Mutations in a nanobody designed against a YybH family protein

The target is a YybH family protein from Actinomycetes.

Target sequence: MSGVTDPATLPGVFADAFNSGDPAAVERLFEPGAVFVTEPGHLVSGAGRRQATGDFLRLGVPIAITLRHSYVSDDIALLIGDFVIAGTGPGGDPVHIEGTATDVARRGADGCWRYVIDNPPGTDR

Starting nanobody, numbered sequentially along the chain: DVQLQASGGGSVQAGGSLRLSCVASQNLSIFWSVGWYRQVPGSQRERVALISGDDTDYAGSVEGRFTISRDNAKNSIYLQMNNLKPEDSAVYYCRAYLGRSYWGQGTQVTVSS

In silico complex, binder last:
Amino acid sequence: MSGVTDPATLPGVFADAFNSGDPAAVERLFEPGAVFVTEPGHLVSGAGRRQATGDFLRLGVPIAITLRHSYVSDDIALLIGDFVIAGTGPGGDPVHIEGTATDVARRGADGCWRYVIDNPPGTDR
Amino acid sequence: DVQLQASGGGSVQAGGSLRLSCVASQNLSIFWSVGWYRQVPGSQRERVALISGDDTDYAGSVEGRFTISRDNAKNSIYLQMNNLKPEDSAVYYCRAYLGRSYWGQGTQVTVSS
């Protein structure tokens, strides 16, 4: 599989992978040591991050992401994206969440960009 | 529309135990985190305990005495509070986070000397 060579495309590739429901496709877009901010001031990593992402994927609630800004310095990118998570959750419960994520990606030695910080809370307190 | 219903508060002597319960109207697995906060009048709410995936986190003041757990089949989260101290007296709120906070109504815990 080709990697992401333009960091500005990473949010779209992530949304496609997430919406496909394939955990392996999603995980390839993260560095092994990447963190996920689960609420303002708290994060998970490693197996905990993979579990949280996997649980959400299995619920089948889709995400749409529109890149607002991409700021790149060398091998580091700050990606600011507007997301909407909307659909029908387990048991038919409606879900509609939106926000602005402030994510960080890094270009690896293979030239591929991967998330290192996934921060959907953005600047929330 | 997410609704959280907390219960289990009450009065207890120092050294006692209480168990708080919170029932969610939606599957707990959709939330990035779920947990318990507490508030003393005149102060900001402070985090007591949370669950994110399989990770748990506790405020230092309650670690070793409180245990958070969840039962996804019942859409419920629990806080087992042991060896309670007067300083634990507060209104306790359950909370779920998914892009924003969803709060339950508070349940009062009062610990007497």

All structures and effects on binding are computed rather than measured, and they may be mistaken.

1. The Y97F variant ranks lower than the starting design, which remains the parent. In the parent, Y97 of CDR3 lies against target T38, E39, P40 and P121 and forms a hydrogen bond with target D124. Phenylalanine keeps the ring but lacks the hydroxyl. Losing that bond is a plausible cause, although the variant cannot be placed reliably enough to show which contacts survive.

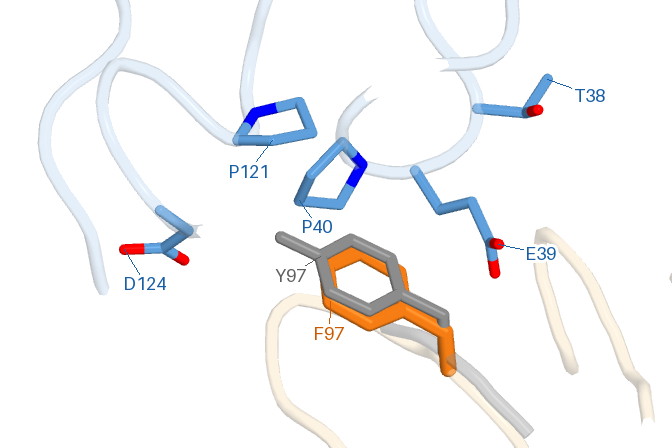
Y97F beside target T38, E39, P40, P121 and D124, with the old side chain in gray, the new one in orange and target residues in blue. In every panel, a dashed line is a polar contact in that particular model; a bond that most other predictions lack is treated as absent in the text.

2. D55F, in the binder's CDR2, brings a large predicted loss and is discarded. The parent's aspartate rests against target V44. A hydrophobic ring might seem a natural partner for valine, but the model finds no dependable binding position for this variant. The site may lack room for phenylalanine, or may need a polar group.

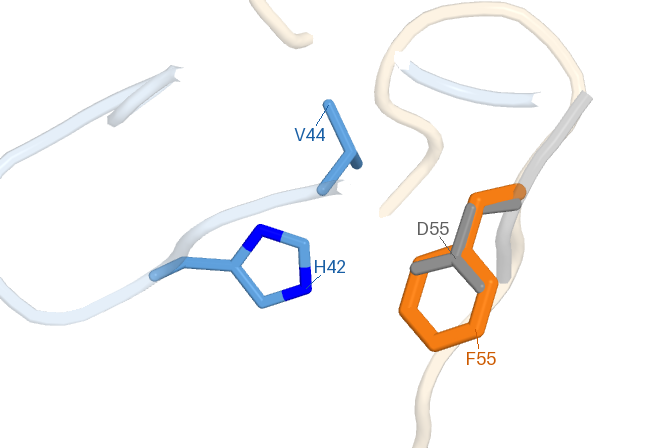
D55F near target H42 and V44, with the variant superimposed on the parent's pose.

3. With D57N, also in CDR2, the ranking is essentially unchanged, and the parent is retained. Aspartate and asparagine both lie against target H42. They have nearly the same shape but differ in charge, which suggests that a negative charge at binder position 57 contributes little.

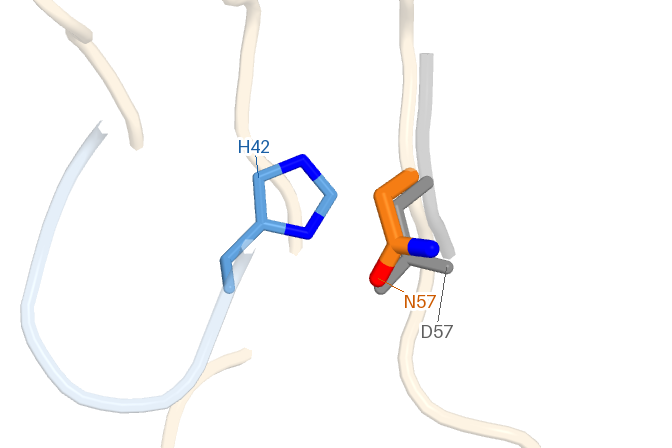
D57N next to target H42.

4. The L50H variant is inferior by the score and is not kept. L50 of CDR2 presents a nonpolar surface to the ring of target H42. Histidine replaces this with a flat, polar group whose nitrogens need partners when buried. It may fit less well for either its shape or its polarity, but the variant's placement is too uncertain to tell.

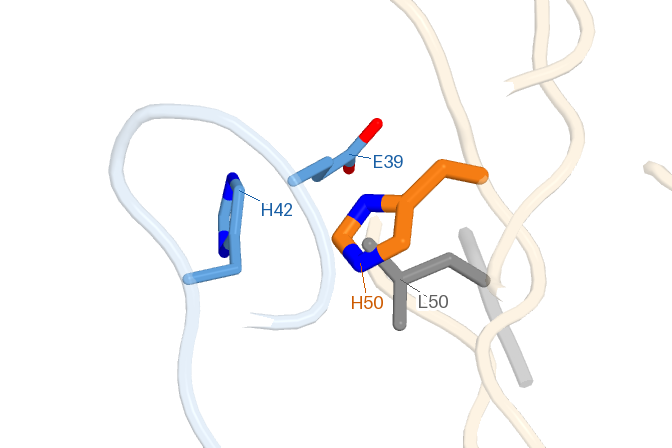
L50H with target E39 and H42.

5. Predicted affinity is lower for Q26R, so the parent stands. Q26 of CDR1 touches target D93 and forms a hydrogen bond with the backbone of target P94. Arginine could in principle pair with the aspartate, yet no trustworthy model of the complex emerges. The longer side chain may be unable to reproduce the glutamine's fit, and a nearby opposite charge does not guarantee a salt bridge.

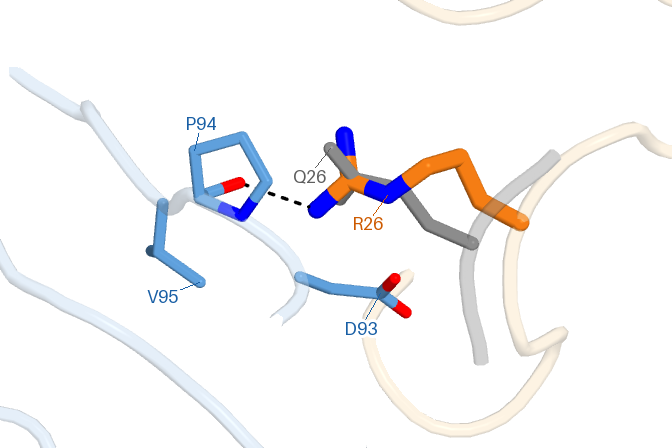
Q26R alongside target D93, P94 and V95.

6. F31I, in CDR1, gives a predicted gain and becomes the new parent. Neither phenylalanine nor isoleucine touches the target consistently, so the visible changes are in neighbouring residues. Binder W32 leaves target F36 and F83 for target A52 and D55, while binder N27 exchanges its contact with target P90 for a hydrogen bond to target D93. The smaller, branched side chain may let the loop settle differently, which would make the benefit indirect.

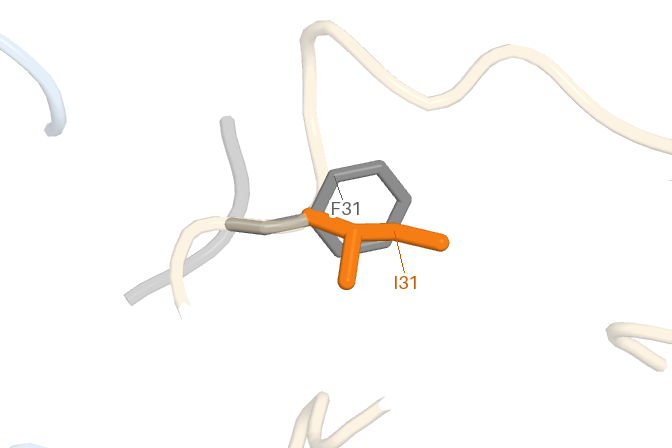
F31I, with no target residue close enough to be drawn.

7. The S52N variant ranks far below the parent and is rejected. Like the serine in CDR2, asparagine touches and hydrogen bonds to target T38, and it adds a bond to the backbone of target L43. Elsewhere, binder R47 trades its hydrogen bond to the target G41 backbone for one to target H42. The bonds from binder N27 to target D93 and from binder D54 to target Q51 disappear. The larger residue seems to gain locally while disturbing the wider interface.

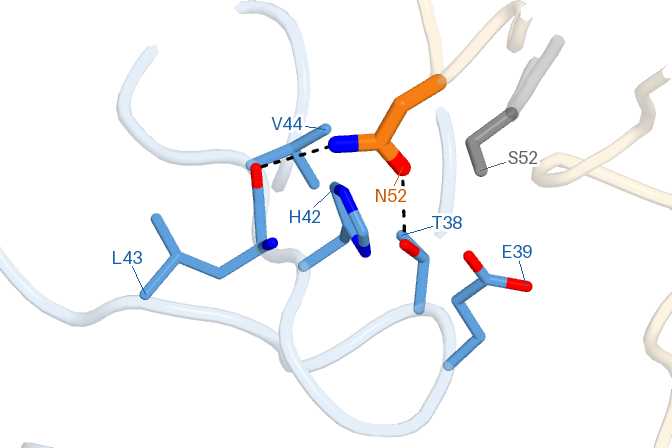
S52N among target T38, E39, H42, L43 and V44.

8. Y97F, now made in the parent carrying I31, again gives a predicted loss and is dropped. This time the contacts can be compared. Phenylalanine preserves the tyrosine's packing against target E39, P40 and P121 but loses the hydrogen bond to target D124, and a regained contact between binder W32 and target F36 does not compensate. Because the side chains differ only by the hydroxyl, the comparison supports a real contribution from that group.

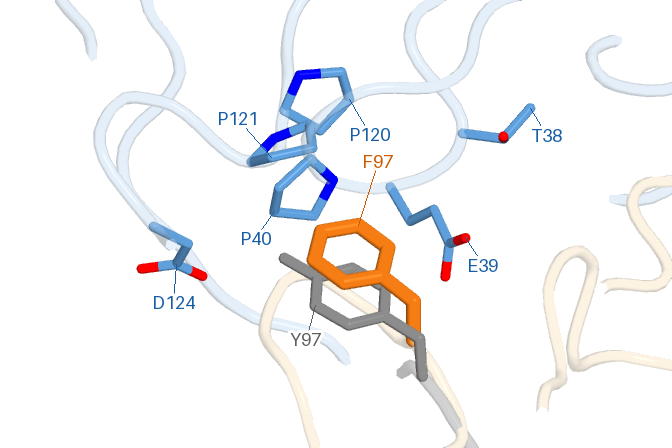
Y97F with target T38, E39, P40, P120, P121 and D124.

9. The CDR1 mutation I30R is superior by the score and joins F31I in the parent. Isoleucine only grazes target L59 and P94, whereas arginine lies against target D55 and forms a salt bridge with it. Binder I31 now meets target D55 and L59, and binder L98 meets target F56. In exchange, binder N27 loses its bond to target D93, and binder W32 leaves target T38 and A52. The charge pair probably helps both directly and by drawing CDR1 against this target helix.

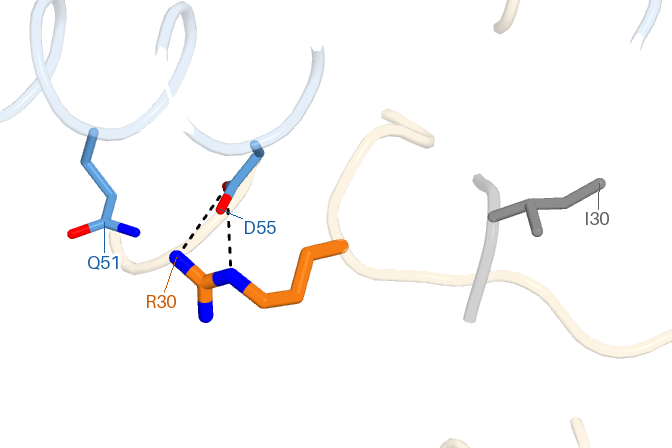
I30R near target Q51 and D55, with the earlier binder superimposed on the variant's pose.

10. Binder D55N leaves predicted affinity about level and is not adopted. The parent's aspartate forms a hydrogen bond with target H42 and rests on target V44, while asparagine retains only the V44 contact. Neither the charge nor that bond therefore appears essential. Taken with the earlier phenylalanine variant, the result suggests that a compact, polar side chain suits this CDR2 position.

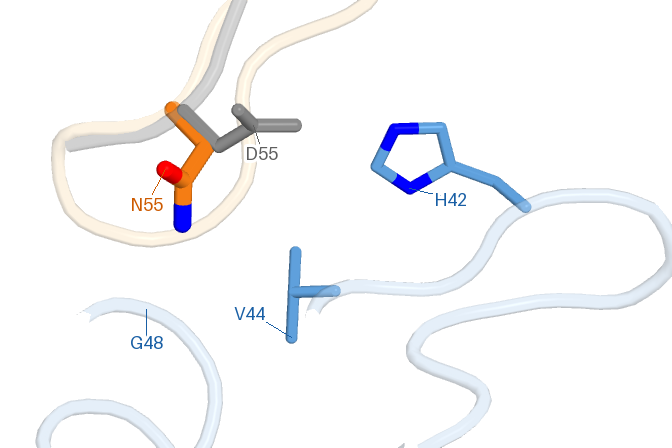
Binder D55N with target H42, V44 and G48.

11. For I31M the ranking is lower, and isoleucine stays. Methionine touches the same target residues, D55, F56 and L59, but binder D55 loses contact with target V44 and binder L98 with target F56. Isoleucine is shorter and less flexible than methionine and less bulky than the original phenylalanine. Its compact shape may be what allows the surrounding loops to sit closely on the target.

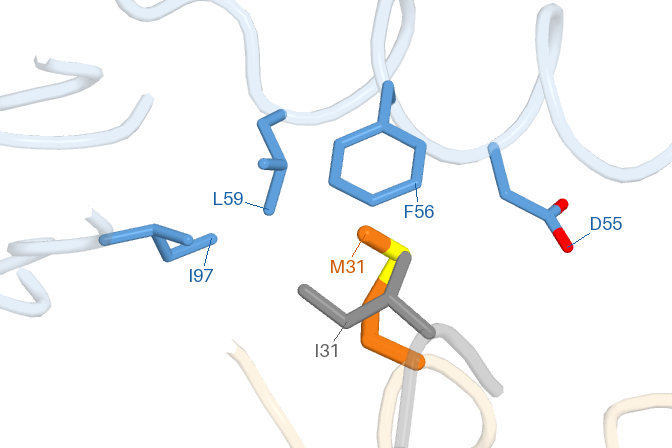
I31M against target D55, F56, L59 and I97.

12. L50N produces a large predicted loss, leaving the parent in place. Asparagine is close to leucine in size but brings a polar amide to the contact with target H42. The variant has no well-defined position on the target, so its contacts are unknown. Together with L50H, it suggests that polar side chains are poor substitutes for leucine here.

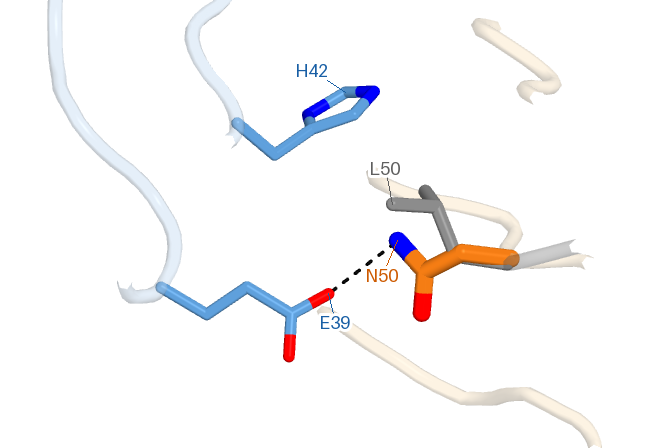
L50N beside target E39 and H42.

13. S52N, repeated in the parent carrying R30 and I31, is far inferior by the score and is again set aside. Serine in this parent touches target T38 without a hydrogen bond, and the asparagine variant yields no credible arrangement of the complex. The same result in both backgrounds points to a local constraint, perhaps limited space beside the target strand.

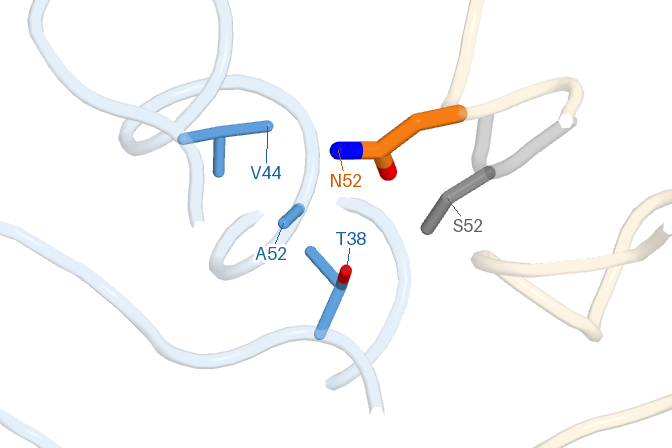
S52N with target T38, V44 and A52.

14. Predicted affinity is much lower with S52P, which is not retained. Proline contacts target E39 and H42 in place of T38. Target E39 loses its hydrogen bond with binder Y37 and its salt bridge with binder R47, which also releases the target G41 backbone. Binder R30, meanwhile, comes close to the like charge of target R58. Proline restricts the backbone and has no amide hydrogen, so it may distort CDR2 and unseat these framework contacts.

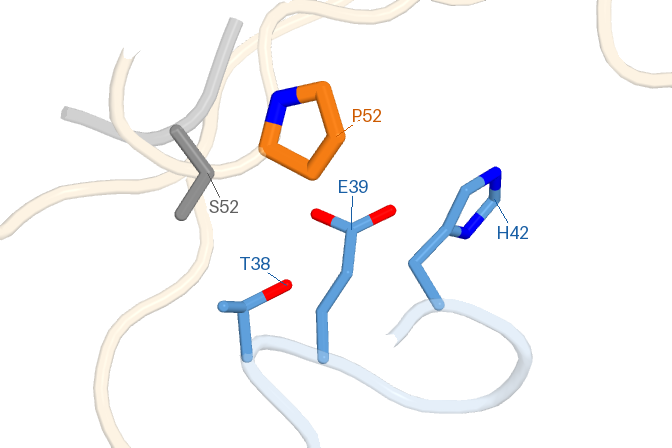
S52P near target T38, E39 and H42.

15. The CDR3 variant L98D ranks much lower and is discarded. The parent's leucine sits against target F56 and I97, both hydrophobic. Aspartate would have to shed water to occupy this site, and neither side chain could offer its charge a partner. That cost is a likely explanation, although the variant's binding geometry remains unresolved.

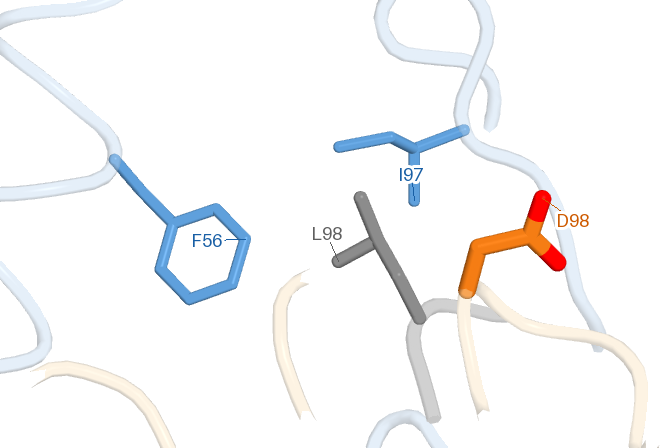
L98D next to target F56 and I97.

16. With L50V there is a large predicted loss, and the parent is unchanged. Valine is nonpolar, but it is shorter than leucine and branches closer to the backbone, so it may fail to reach target H42. No reliable model is available to confirm this. Considered with the histidine and asparagine variants, it implies that position 50 needs leucine's length and shape as well as its hydrophobicity.

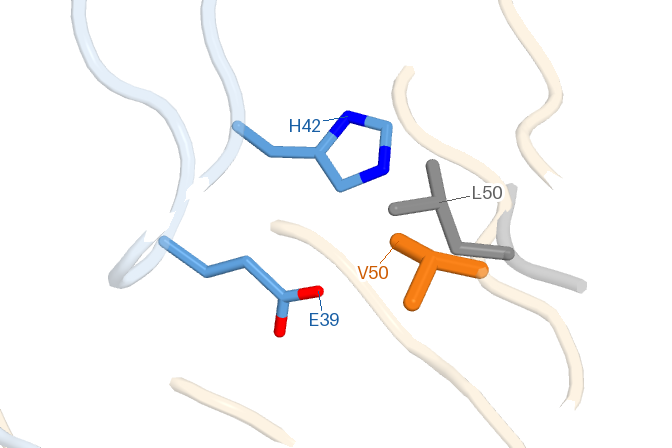
L50V with target E39 and H42.

17. R30H falls far below the parent in the ranking and is rejected. Histidine, shorter than arginine and mostly uncharged at neutral pH, lies against target D93 and gives up the salt bridge to target D55. Binder I31 loses target D55 and L59, and binder Y37 loses its bond to target E39. Renewed contacts of binder W32 with target T38 and A52, and a hydrogen bond from binder S52 to target T38, do not offset this. The salt bridge appears to support packing beyond position 30 itself.

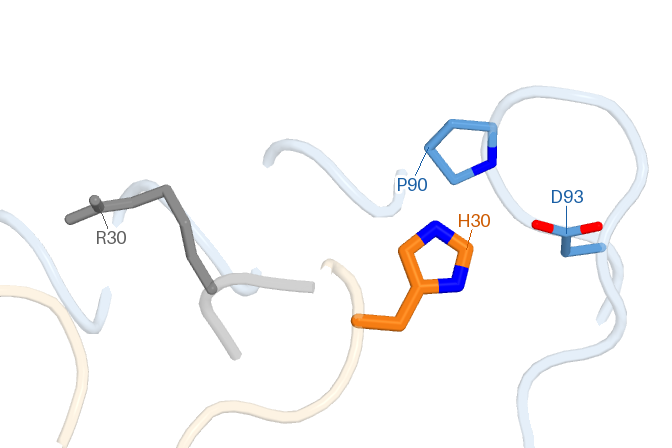
R30H near target P90 and D93, with the parent superimposed on the variant's pose.

18. The R30Y variant is far inferior by the score, so arginine remains. Tyrosine settles against target L59 and V95, the salt bridge is lost, and the binder shifts on the target. Binder W32 gains target F56 and binder S52 bonds to target T38, but binder I31 leaves target D55 and L59, and binder R47 loses its bond to the target G41 backbone. As with isoleucine and histidine, contact with other target residues seems a poor replacement for the charge pair.

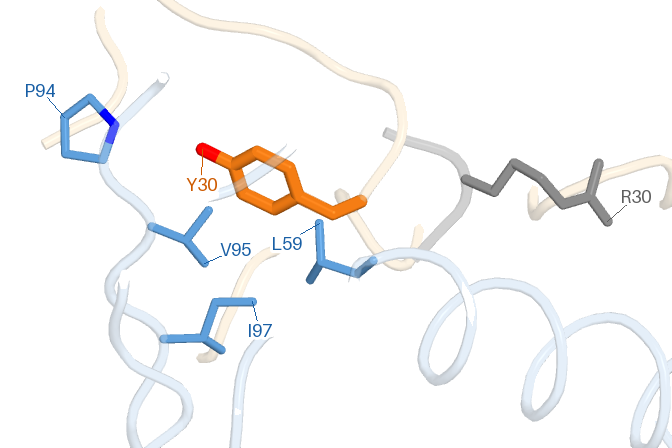
R30Y among target L59, P94, V95 and I97, with the parent superimposed on the variant's pose.

19. S33A, in CDR1, lowers predicted affinity and is not carried forward. Alanine still touches target E39 but cannot make the serine's hydrogen bond to it. As the mutation removes only a hydroxyl, that bond is the likely source of the difference, even though binder Y37, R47 and R95 also engage this glutamate in the parent.

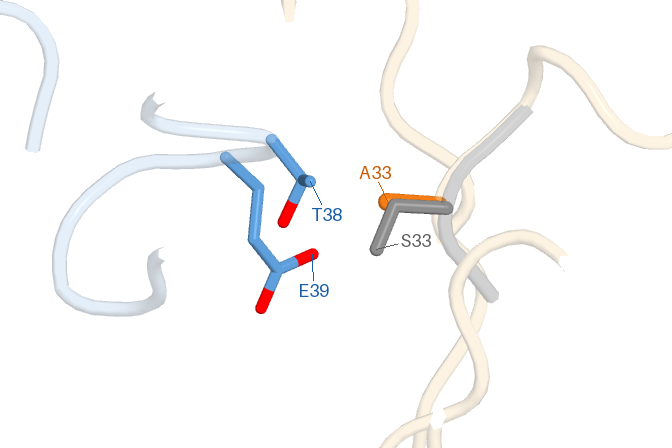
S33A beside target T38 and E39.

The best design overall is the variant from paragraph 9, which carries F31I and I30R. It ranks far higher than the starting nanobody, and its interface is predicted with confidence.

Final sequence: DVQLQASGGGSVQAGGSLRLSCVASQNLSRIWSVGWYRQVPGSQRERVALISGDDTDYAGSVEGRFTISRDNAKNSIYLQMNNLKPEDSAVYYCRAYLGRSYWGQGTQVTVSS

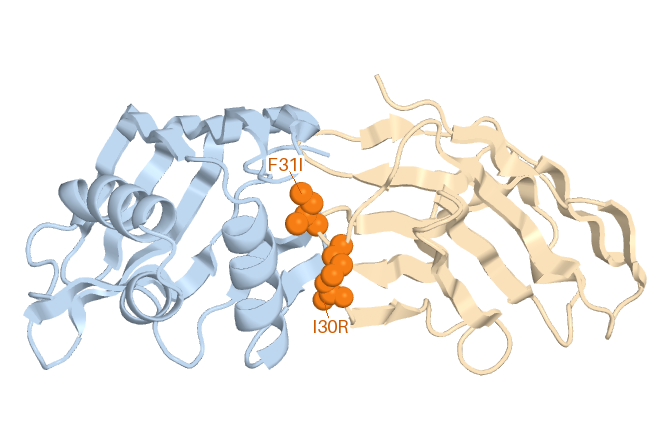
The whole final complex, with the target in pale blue, the binder in pale orange and the side chains that differ from the start as orange spheres.

The predictions favor a binder that surrounds target E39 with polar partners: hydrogen bonds from S33 and Y37, and salt bridges from R47 and R95. Of these, only S33 is tested directly. Binder Y97 adds a ring against target E39, P40 and P121, with a hydroxyl for target D124. At the target helix bearing D55, F56 and L59, the models prefer a long, positive side chain at binder position 30 and a compact, branched hydrophobic one at 31. Binder L98 supplies the nonpolar partner for target F56 and I97.

Along the target's T38, H42 and V44, the predictions favor serine at binder position 52, leucine at 50 and a small polar residue at 55. Aspartate and asparagine serve about equally at either 55 or 57. The changes to avoid, on this computed evidence, are removing the hydroxyl at 33 or 97, replacing R30 with an uncharged ring, placing an acid at 98, shortening L50 or making it polar, putting asparagine or proline at 52, and introducing a bulky aromatic at 55.